The starting design is a 63-residue minibinder that rests its first and third helices, along with some loop residues, against a glutathione S-transferase from a flowering plant.

Target: MKDKEVILLDCEPSMFGMRLRVALAEKAVEYEYREEDLNSKSALLLQTNPVHKKIPVLIHNGKAVCESLVALEYIDETWKGNPPLMPSDPYQRAHARFWADYIDKQIHGSGRRLWLLKGKELEGAKAEFMGHLKLFEEELGDKLYFAGESSLGFLDVALIPFYSWFYAYEKCSGMRIEDECPKLIAWAKRCMEKESVAKSLGDPLRVYEYCLKLRKKYGVE

Starting binder: SELSVSELMARLFDAFLDSRRGSSSGSGEADFDEDEMELLAQLEAQNPEAFRNFMEDIRNGDF

This is the structural model for those sequences.
Amino acid sequence: MKDKEVILLDCEPSMFGMRLRVALAEKAVEYEYREEDLNSKSALLLQTNPVHKKIPVLIHNGKAVCESLVALEYIDETWKGNPPLMPSDPYQRAHARFWADYIDKQIHGSGRRLWLLKGKELEGAKAEFMGHLKLFEEELGDKLYFAGESSLGFLDVALIPFYSWFYAYEKCSGMRIEDECPKLIAWAKRCMEKESVAKSLGDPLRVYEYCLKLRKKYGVE
Amino acid sequence: SELSVSELMARLFDAFLDSRRGSSSGSGEADFDEDEMELLAQLEAQNPEAFRNFMEDIRNGDF
Repeated sequence: MKDKEVILLDCEPSMFGMRLRVALAEKAVEYEYREEDLNSKSALLLQTNPVHKKIPVLIHNGKAVCESLVALEYIDETWKGNPPLMPSDPYQRAHARFWADYIDKQIHGSGRRLWLLKGKELEGAKAEFMGHLKLFEEELGDKLYFAGESSLGFLDVALIPFYSWFYAYEKCSGMRIEDECPKLIAWAKRCMEKESVAKSLGDPLRVYEYCLKLRKKYGVE
Repeated sequence: SELSVSELMARLFDAFLDSRRGSSSGSGEADFDEDEMELLAQLEAQNPEAFRNFMEDIRNGDF
């Protein structure tokens, strides 16, 4: 029993936690979900991720795996369900990692500015965020998934959680993502047709409520 | 300059993220330069509660 223990330390609205929920569901891995209160972090979280003190943390047989993209590869390598999330070709693996890194460095921060900023600064933030999404729309091209025709891959799993935040982004900023990125929205809806995704992503309305709490917390409402 | 709390917060979150990506220090604490410390001082003056919440989240690695 110890050799099969899987625990996920998570926070419902976290797009990074959603990555692991989707991956574990795609691999049909049973796990114990533990919701963290980020204002009062558990001793277990502080013990298993003492360096960053952040969720998500995957605990497998008592060993912690931190950082969502690192944990995605760990899940893919540990539970070799069909299909794999990563391709076997080294160049295609590097390509997937490049874009996943781009999400974390560019999409997350620019999305944050959409609910922090107001006025003319917000107009600039909207243009920047849309520019990032258009790059992903170009990368998707005519494919059904970033991984190809049949199934979610690593990049799909890395990006799809941000769809759960699109409602909050649009409500706070007034932008209309589908008007500019219809292929990306069609892709997100295709992903949502998979049970692994639908049950793993946060409810957009609950994510928006959380976003409003953050705006109040940081004095930007 | 007359930055709003919204502008201060956005710039401070950007600075924190850049510090972590561009620095090899590895600490969970932000390493703000002199200009960024001025932004912190402005935030504290304009909204002490938002300042405390931001500093607590940075110290705890939360967001």

All structures and binding outcomes here are computed rather than measured.

On the binder's first helix, M9, A10 and F13 cover a largely hydrophobic patch formed by target L116, L117 and Y218, while D14 forms a salt bridge with target R113. On the third helix, A50, N53 and D57 meet target K217 and Y218. Binder loops reach target H52, L38 and K41. Each design below mutates the parent, meaning the best binder so far.

## Design 1: three hydrophobic swaps

Does M9L+F13L+F63M favour or disfavour binding? It is predicted to disfavour it strongly. In the parent, M9 and F13 both lie against target L116 and Y218, F13 also meets target R112, and F63 grazes the same area. The variant cannot be placed reliably, so its contacts are unknown. All three replacements are hydrophobic, which suggests that shape matters too.

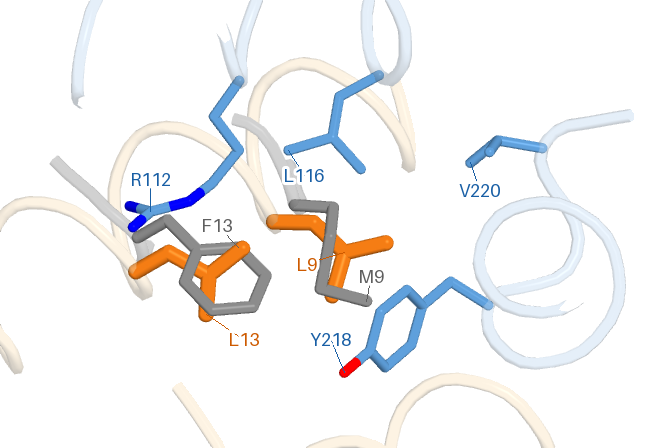
M9L and F13L beside target R112, L116 and Y218, with old side chains gray, new ones orange and target residues blue. In every panel, a dashed line is a polar contact in that particular model; the text counts only contacts that most of the models share.

## Design 2: enlarging small residues

With A10L+G61E, does binding drop? Yes, predicted binding drops steeply. The parent's A10 fits against target L116 and L117, and G61 skims target K41, H52 and K54. No dependable bound arrangement emerges for the variant. Leucine may crowd the helix, or the loop may need glycine's flexibility.

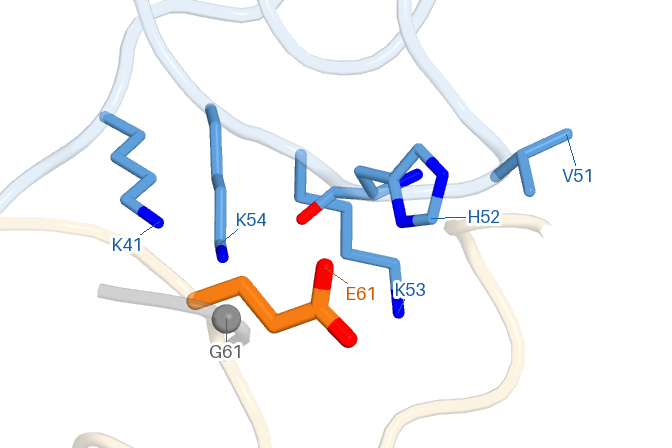
G61E, overlaid on the parent's pose, near target K41, H52 and K54.

## Design 3: moving a charge

Should we expect D14W+A50E to leave binding intact? The prediction is a large change for the worse. Tryptophan cannot keep D14's salt bridge to target R113, and glutamate puts a charge where A50 meets target Y218. Either could be costly, but the variant's position is too uncertain to tell.

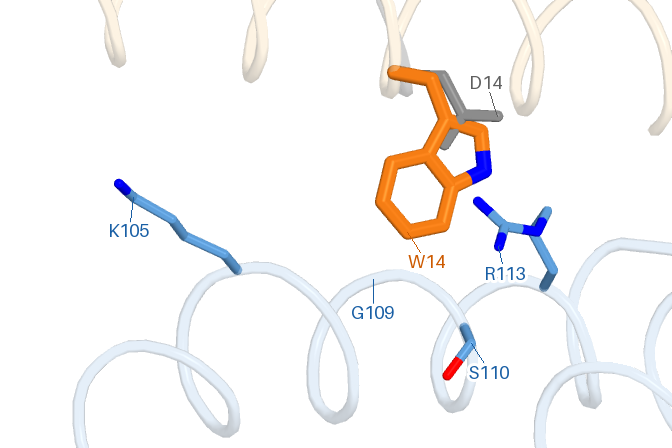
D14W, overlaid on the parent's pose, near target K105, G109 and R113.

## Design 4: the first helix and its loop

What does F13M+L17Q+R20Y do to binding? It has essentially no predicted effect, so the parent stays. M13 keeps phenylalanine's contacts with target R112, L116 and Y218, as a long hydrophobic side chain plausibly can. Q17 only brushes the target. Y20 retains a hydrogen bond to target H52 and removes a positive charge near target K54, while binder D14 gains a salt bridge to target R112. These apparent gains bring no net advantage.

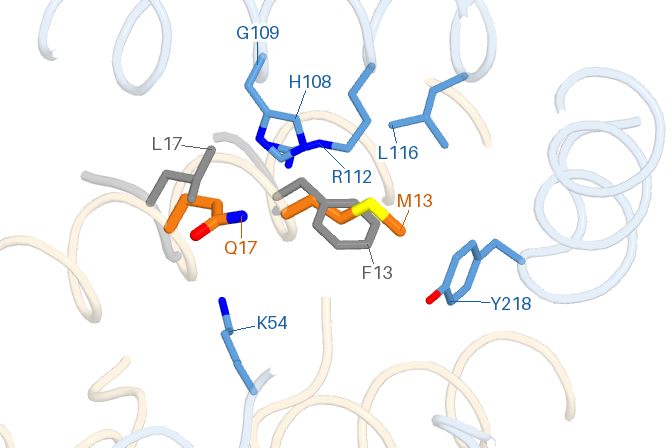
F13M and L17Q among target K54, R112, L116 and Y218.

## Design 5: positions 9 and 62

Does M9H+D62E make the binder less sticky? Yes, it is modelled as far less sticky. The parent sets M9 against target L116 and Y218, and D62 against target L38 and K41, but the variant has no trustworthy placement. Polar histidine may suit the hydrophobic patch poorly, though the longer acid could also contribute.

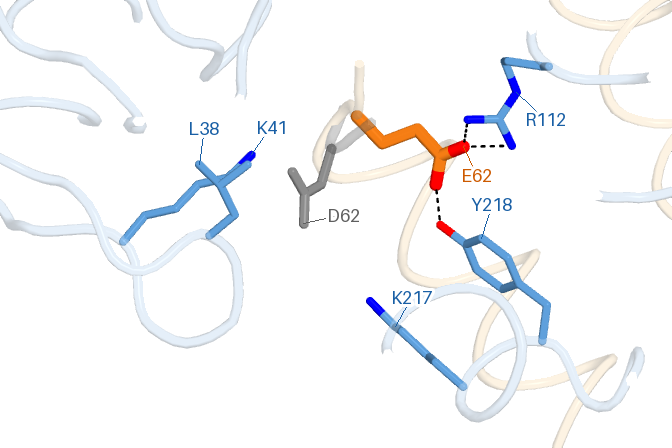
D62E with target L38, K41 and Y218.

## Design 6: along the first helix

Is binding favoured or disfavoured by F13M+F16Y+L17Q? Neither, by prediction, and the parent is unchanged. M13 again meets target R112, L116 and Y218, Q17 touches lightly, and binder D14 again pairs with target R112. Position 16 makes no lasting target contact with either ring, which may explain why the added hydroxyl is tolerated.

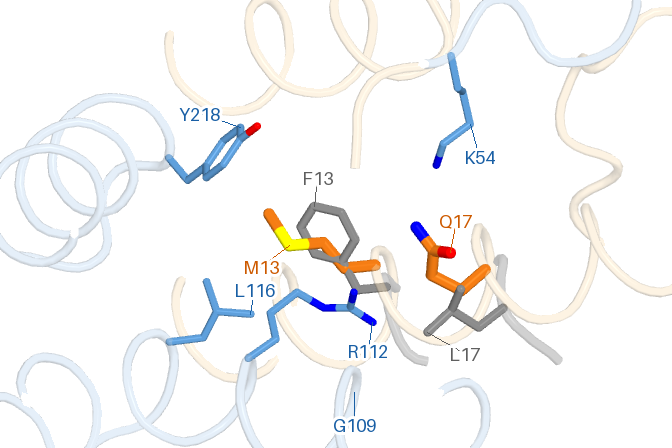
F13M and L17Q next to target R112, L116 and Y218.

## Design 7: one mutation on each contact helix

Does binding fall with S6F+A50N? Yes, computed binding falls sharply. The parent's S6 hydrogen-bonds to the backbone of target L116, and A50 sits against target Y218. Phenylalanine's side chain cannot make that bond, and both replacements need more room. These explanations remain inferences, since the variant finds no convincing fit.

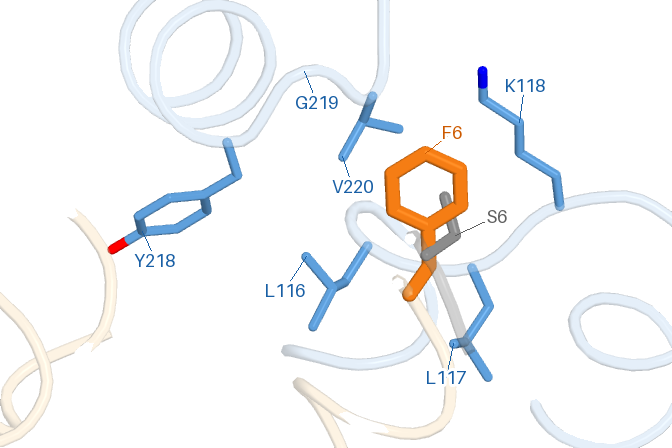
S6F near target L116, L117 and K118.

## Design 8: position 17 and the chain end

Should L17Q+F63L leave binding as it is, or change it? It is expected to change it for the better, and this design becomes the parent. Q17 grazes target R112 just as leucine does. L63 keeps light contact with target R112 and Y218 and now brushes target K54 and H108, while binder M9 loses its contact with target L116.

These small shifts do not clearly explain the gain. L17Q also appears in two neutral designs, which hints at F63L, but other mutations there could mask a benefit.

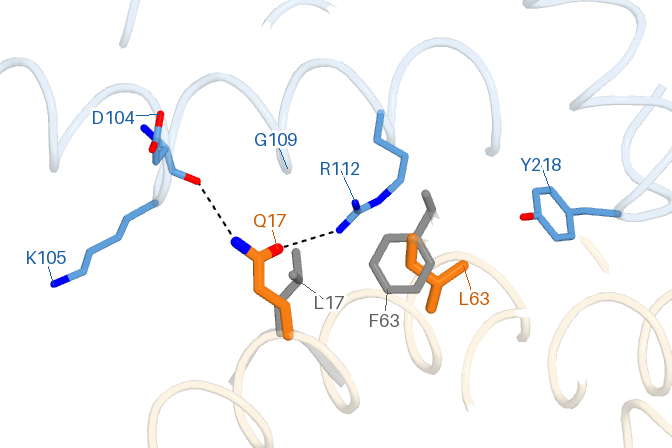
F63L and L17Q with target G109, R112 and Y218.

## Design 9: two branched side chains

How does F13T+D62I affect binding? It severely impairs predicted binding. T13 still meets target R112 but loses target L116 and Y218, and binder V5 leaves target G219. I62 lies against target L38, as aspartate does. Binder N53, D57 and L63 settle against target Y218 without rescuing the design. Threonine is probably too short to span the patch, although D62I may share the blame.

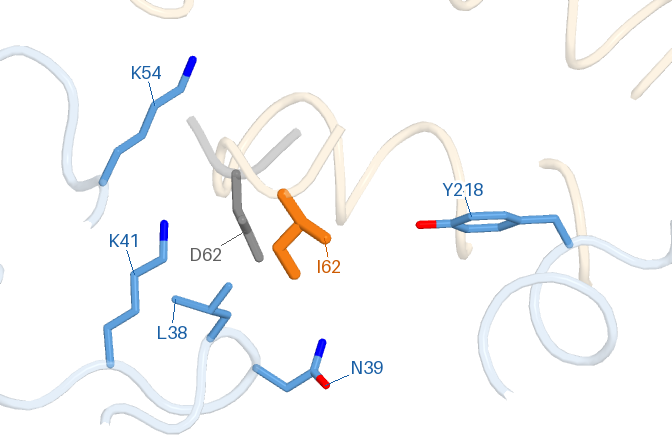
D62I beside target L38, N39 and K41.

## Design 10: positions 5 and 13

With V5L+F13D, does the binder lose stickiness? Yes, the prediction is that it loses a great deal. L5 preserves valine's contact with target G219. D13 touches target R112 and L116 and even forms a salt bridge with that arginine, but no longer reaches target Y218. A new charge pair may not repay the cost of replacing a large hydrophobic group with an acid.

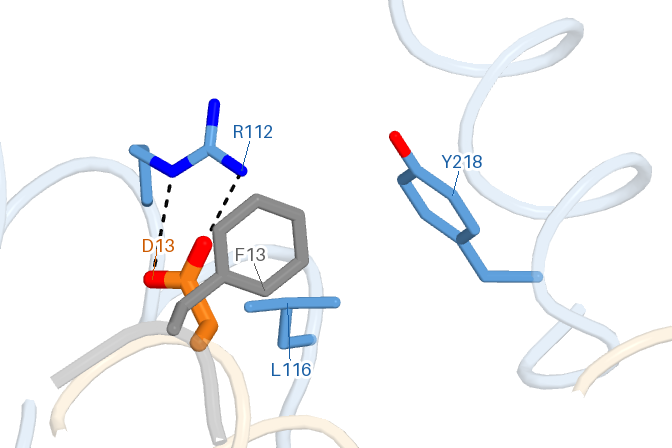
F13D among target R112, L116 and Y218.

## Design 11: positions 13, 17 and 21

Does F13I+Q17E+R21W work for or against binding? It is computed to work against it. I13 keeps all three of phenylalanine's partners, E17 skims target K54 and R112, and W21 adds target D104 to the existing contact with target K105. Binder D14 and L63 also gain contacts. The loss is not evident from these interactions, a reminder that touching more residues need not mean fitting better.

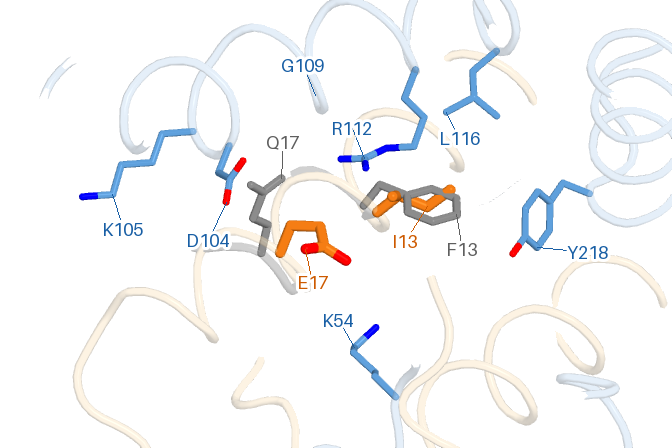
F13I and Q17E near target K54, R112, L116 and Y218.

## Design 12: three loop positions

Does R20Y+D33T+D62N lower binding? No, predicted binding climbs, and all three mutations pass into the new parent. Y20 lies against target V51 and H52, giving up arginine's hydrogen bond to that histidine but removing a like charge near target K54. N62 keeps the contact with target L38 and adds hydrogen bonds to its backbone and to target K41. Position 33 stays off the interface.

Asparagine's amide can both donate and accept hydrogen bonds, whereas aspartate's carboxylate only accepts. That makes D62N a plausible contributor, though no design isolates it.

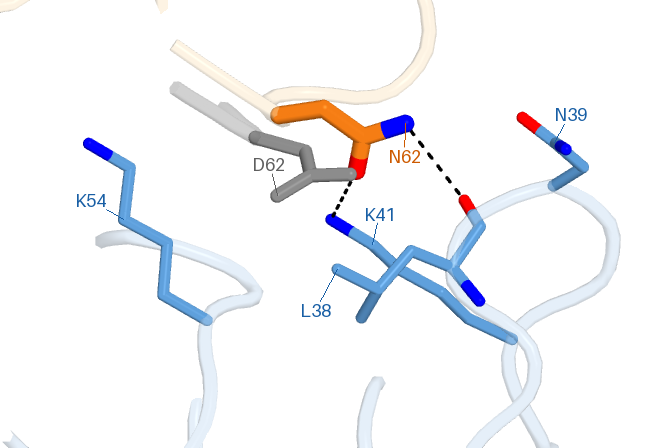
D62N with target L38, N39 and K41.

## Design 13: both ends of the first helix

Would S6I+E7F+Y20Q preserve binding or alter it? It alters modelled binding, much for the worse. I6 trades serine's hydrogen bond to the target L116 backbone for contacts with target L117, K118 and V220. F7 still meets target E121, now without charge repulsion, while Q20 lets go of target V51 and H52. The losses at positions 6 and 20 probably outweigh any electrostatic relief.

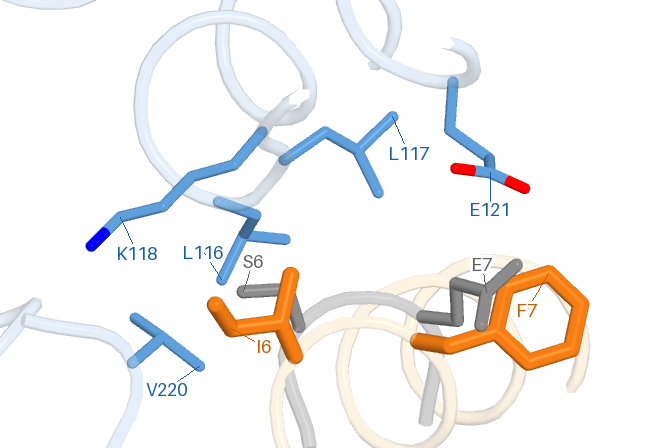
S6I and E7F beside target L116, L117, K118 and E121.

## Design 14: a loop and the third helix

What is the effect of R21H+F54Y? It impairs predicted binding. R21 has no stable target contact in this parent, whereas H21 brushes target D104 and K105. Y54 grazes target Y218 as phenylalanine does, and binder Y20 gains a hydrogen bond to target E67. Nothing in these contacts accounts for the decline.

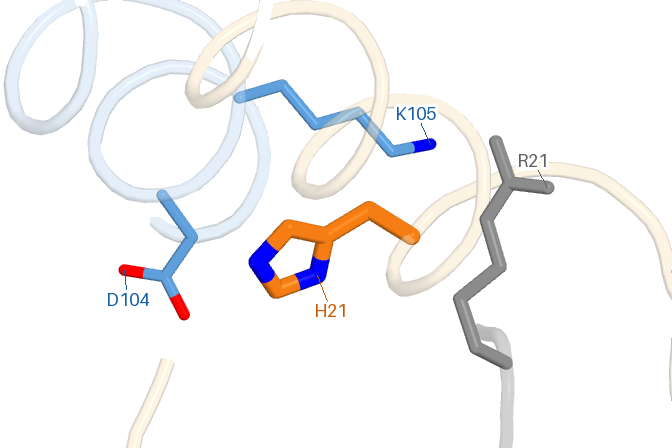
R21H near target D104 and K105, with the parent overlaid on the new pose.

## Design 15: two smaller residues

Is the binder less sticky with Q17S+S23G? No, it is predicted to be about equally sticky, and the parent is kept. In this parent, Q17 hydrogen-bonds to target R112, which the shorter S17 only skims. G23 loses serine's faint contact with target V51. Neither interaction seems essential.

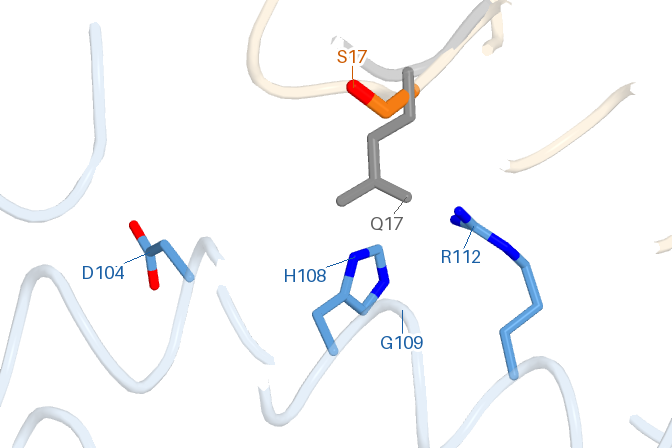
Q17S beside target H108, G109 and R112.

## Design 16: loop neighbours

Does R21H+G22S favour binding or disfavour it? In the prediction it does neither, so the parent stands. Position 21 makes no lasting target contact before or after, and S22 loses glycine's light touch on target P50 and V51. Tolerance of R21H here points toward F54Y as the trouble in design 14, without proving it.

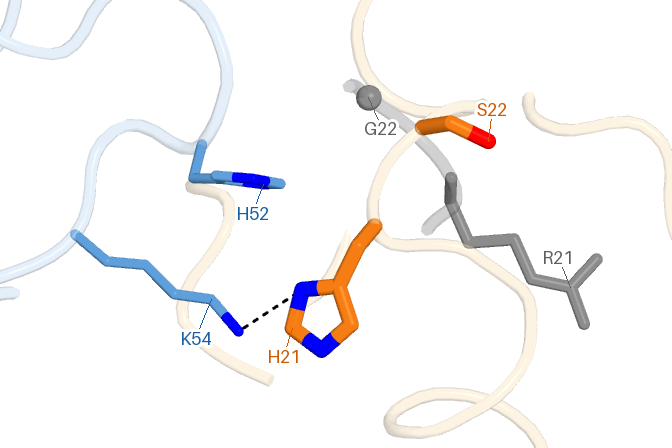
R21H and G22S near target H52 and K54, with the parent overlaid on the new pose.

## What the target asks of a binder

The best binder overall is design 12, which carries L17Q+R20Y+D33T+D62N+F63L. Its predicted binding is far better than the starting design's, and its interface is modelled with confidence.

Final binder: SELSVSELMARLFDAFQDSYRGSSSGSGEADFTEDEMELLAQLEAQNPEAFRNFMEDIRNGNL

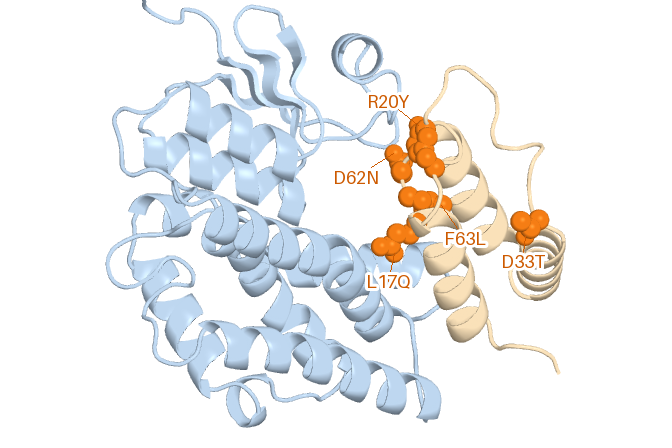
The final complex, with the target pale blue, the binder pale orange and side chains that differ from the start as orange spheres.

The predictions favour a hydrophobic centre over target L116, L117 and Y218. Binder position 13 suits a large nonpolar side chain: phenylalanine is retained and methionine appears tolerated, while designs with isoleucine, threonine or aspartate fare worse. Around it, the favoured designs keep M9, small A10 and A50, and S6 with its bond to the target backbone. They also keep salt bridges from D14 to target R113 and from D57 to target K217.

At the edges, the predictions favour a combination of Y20 against target V51 and H52, an amide at position 62 for target L38 and K41, and Q17 with L63. Binder positions 16, 17, 22 and 23 appear more forgiving.

The changes to avoid are added bulk at positions 6, 10 and 50, polar groups at 9 and 13, and loss of the acid at 14. Because every design changes several residues at once, these preferences are inferences from combinations.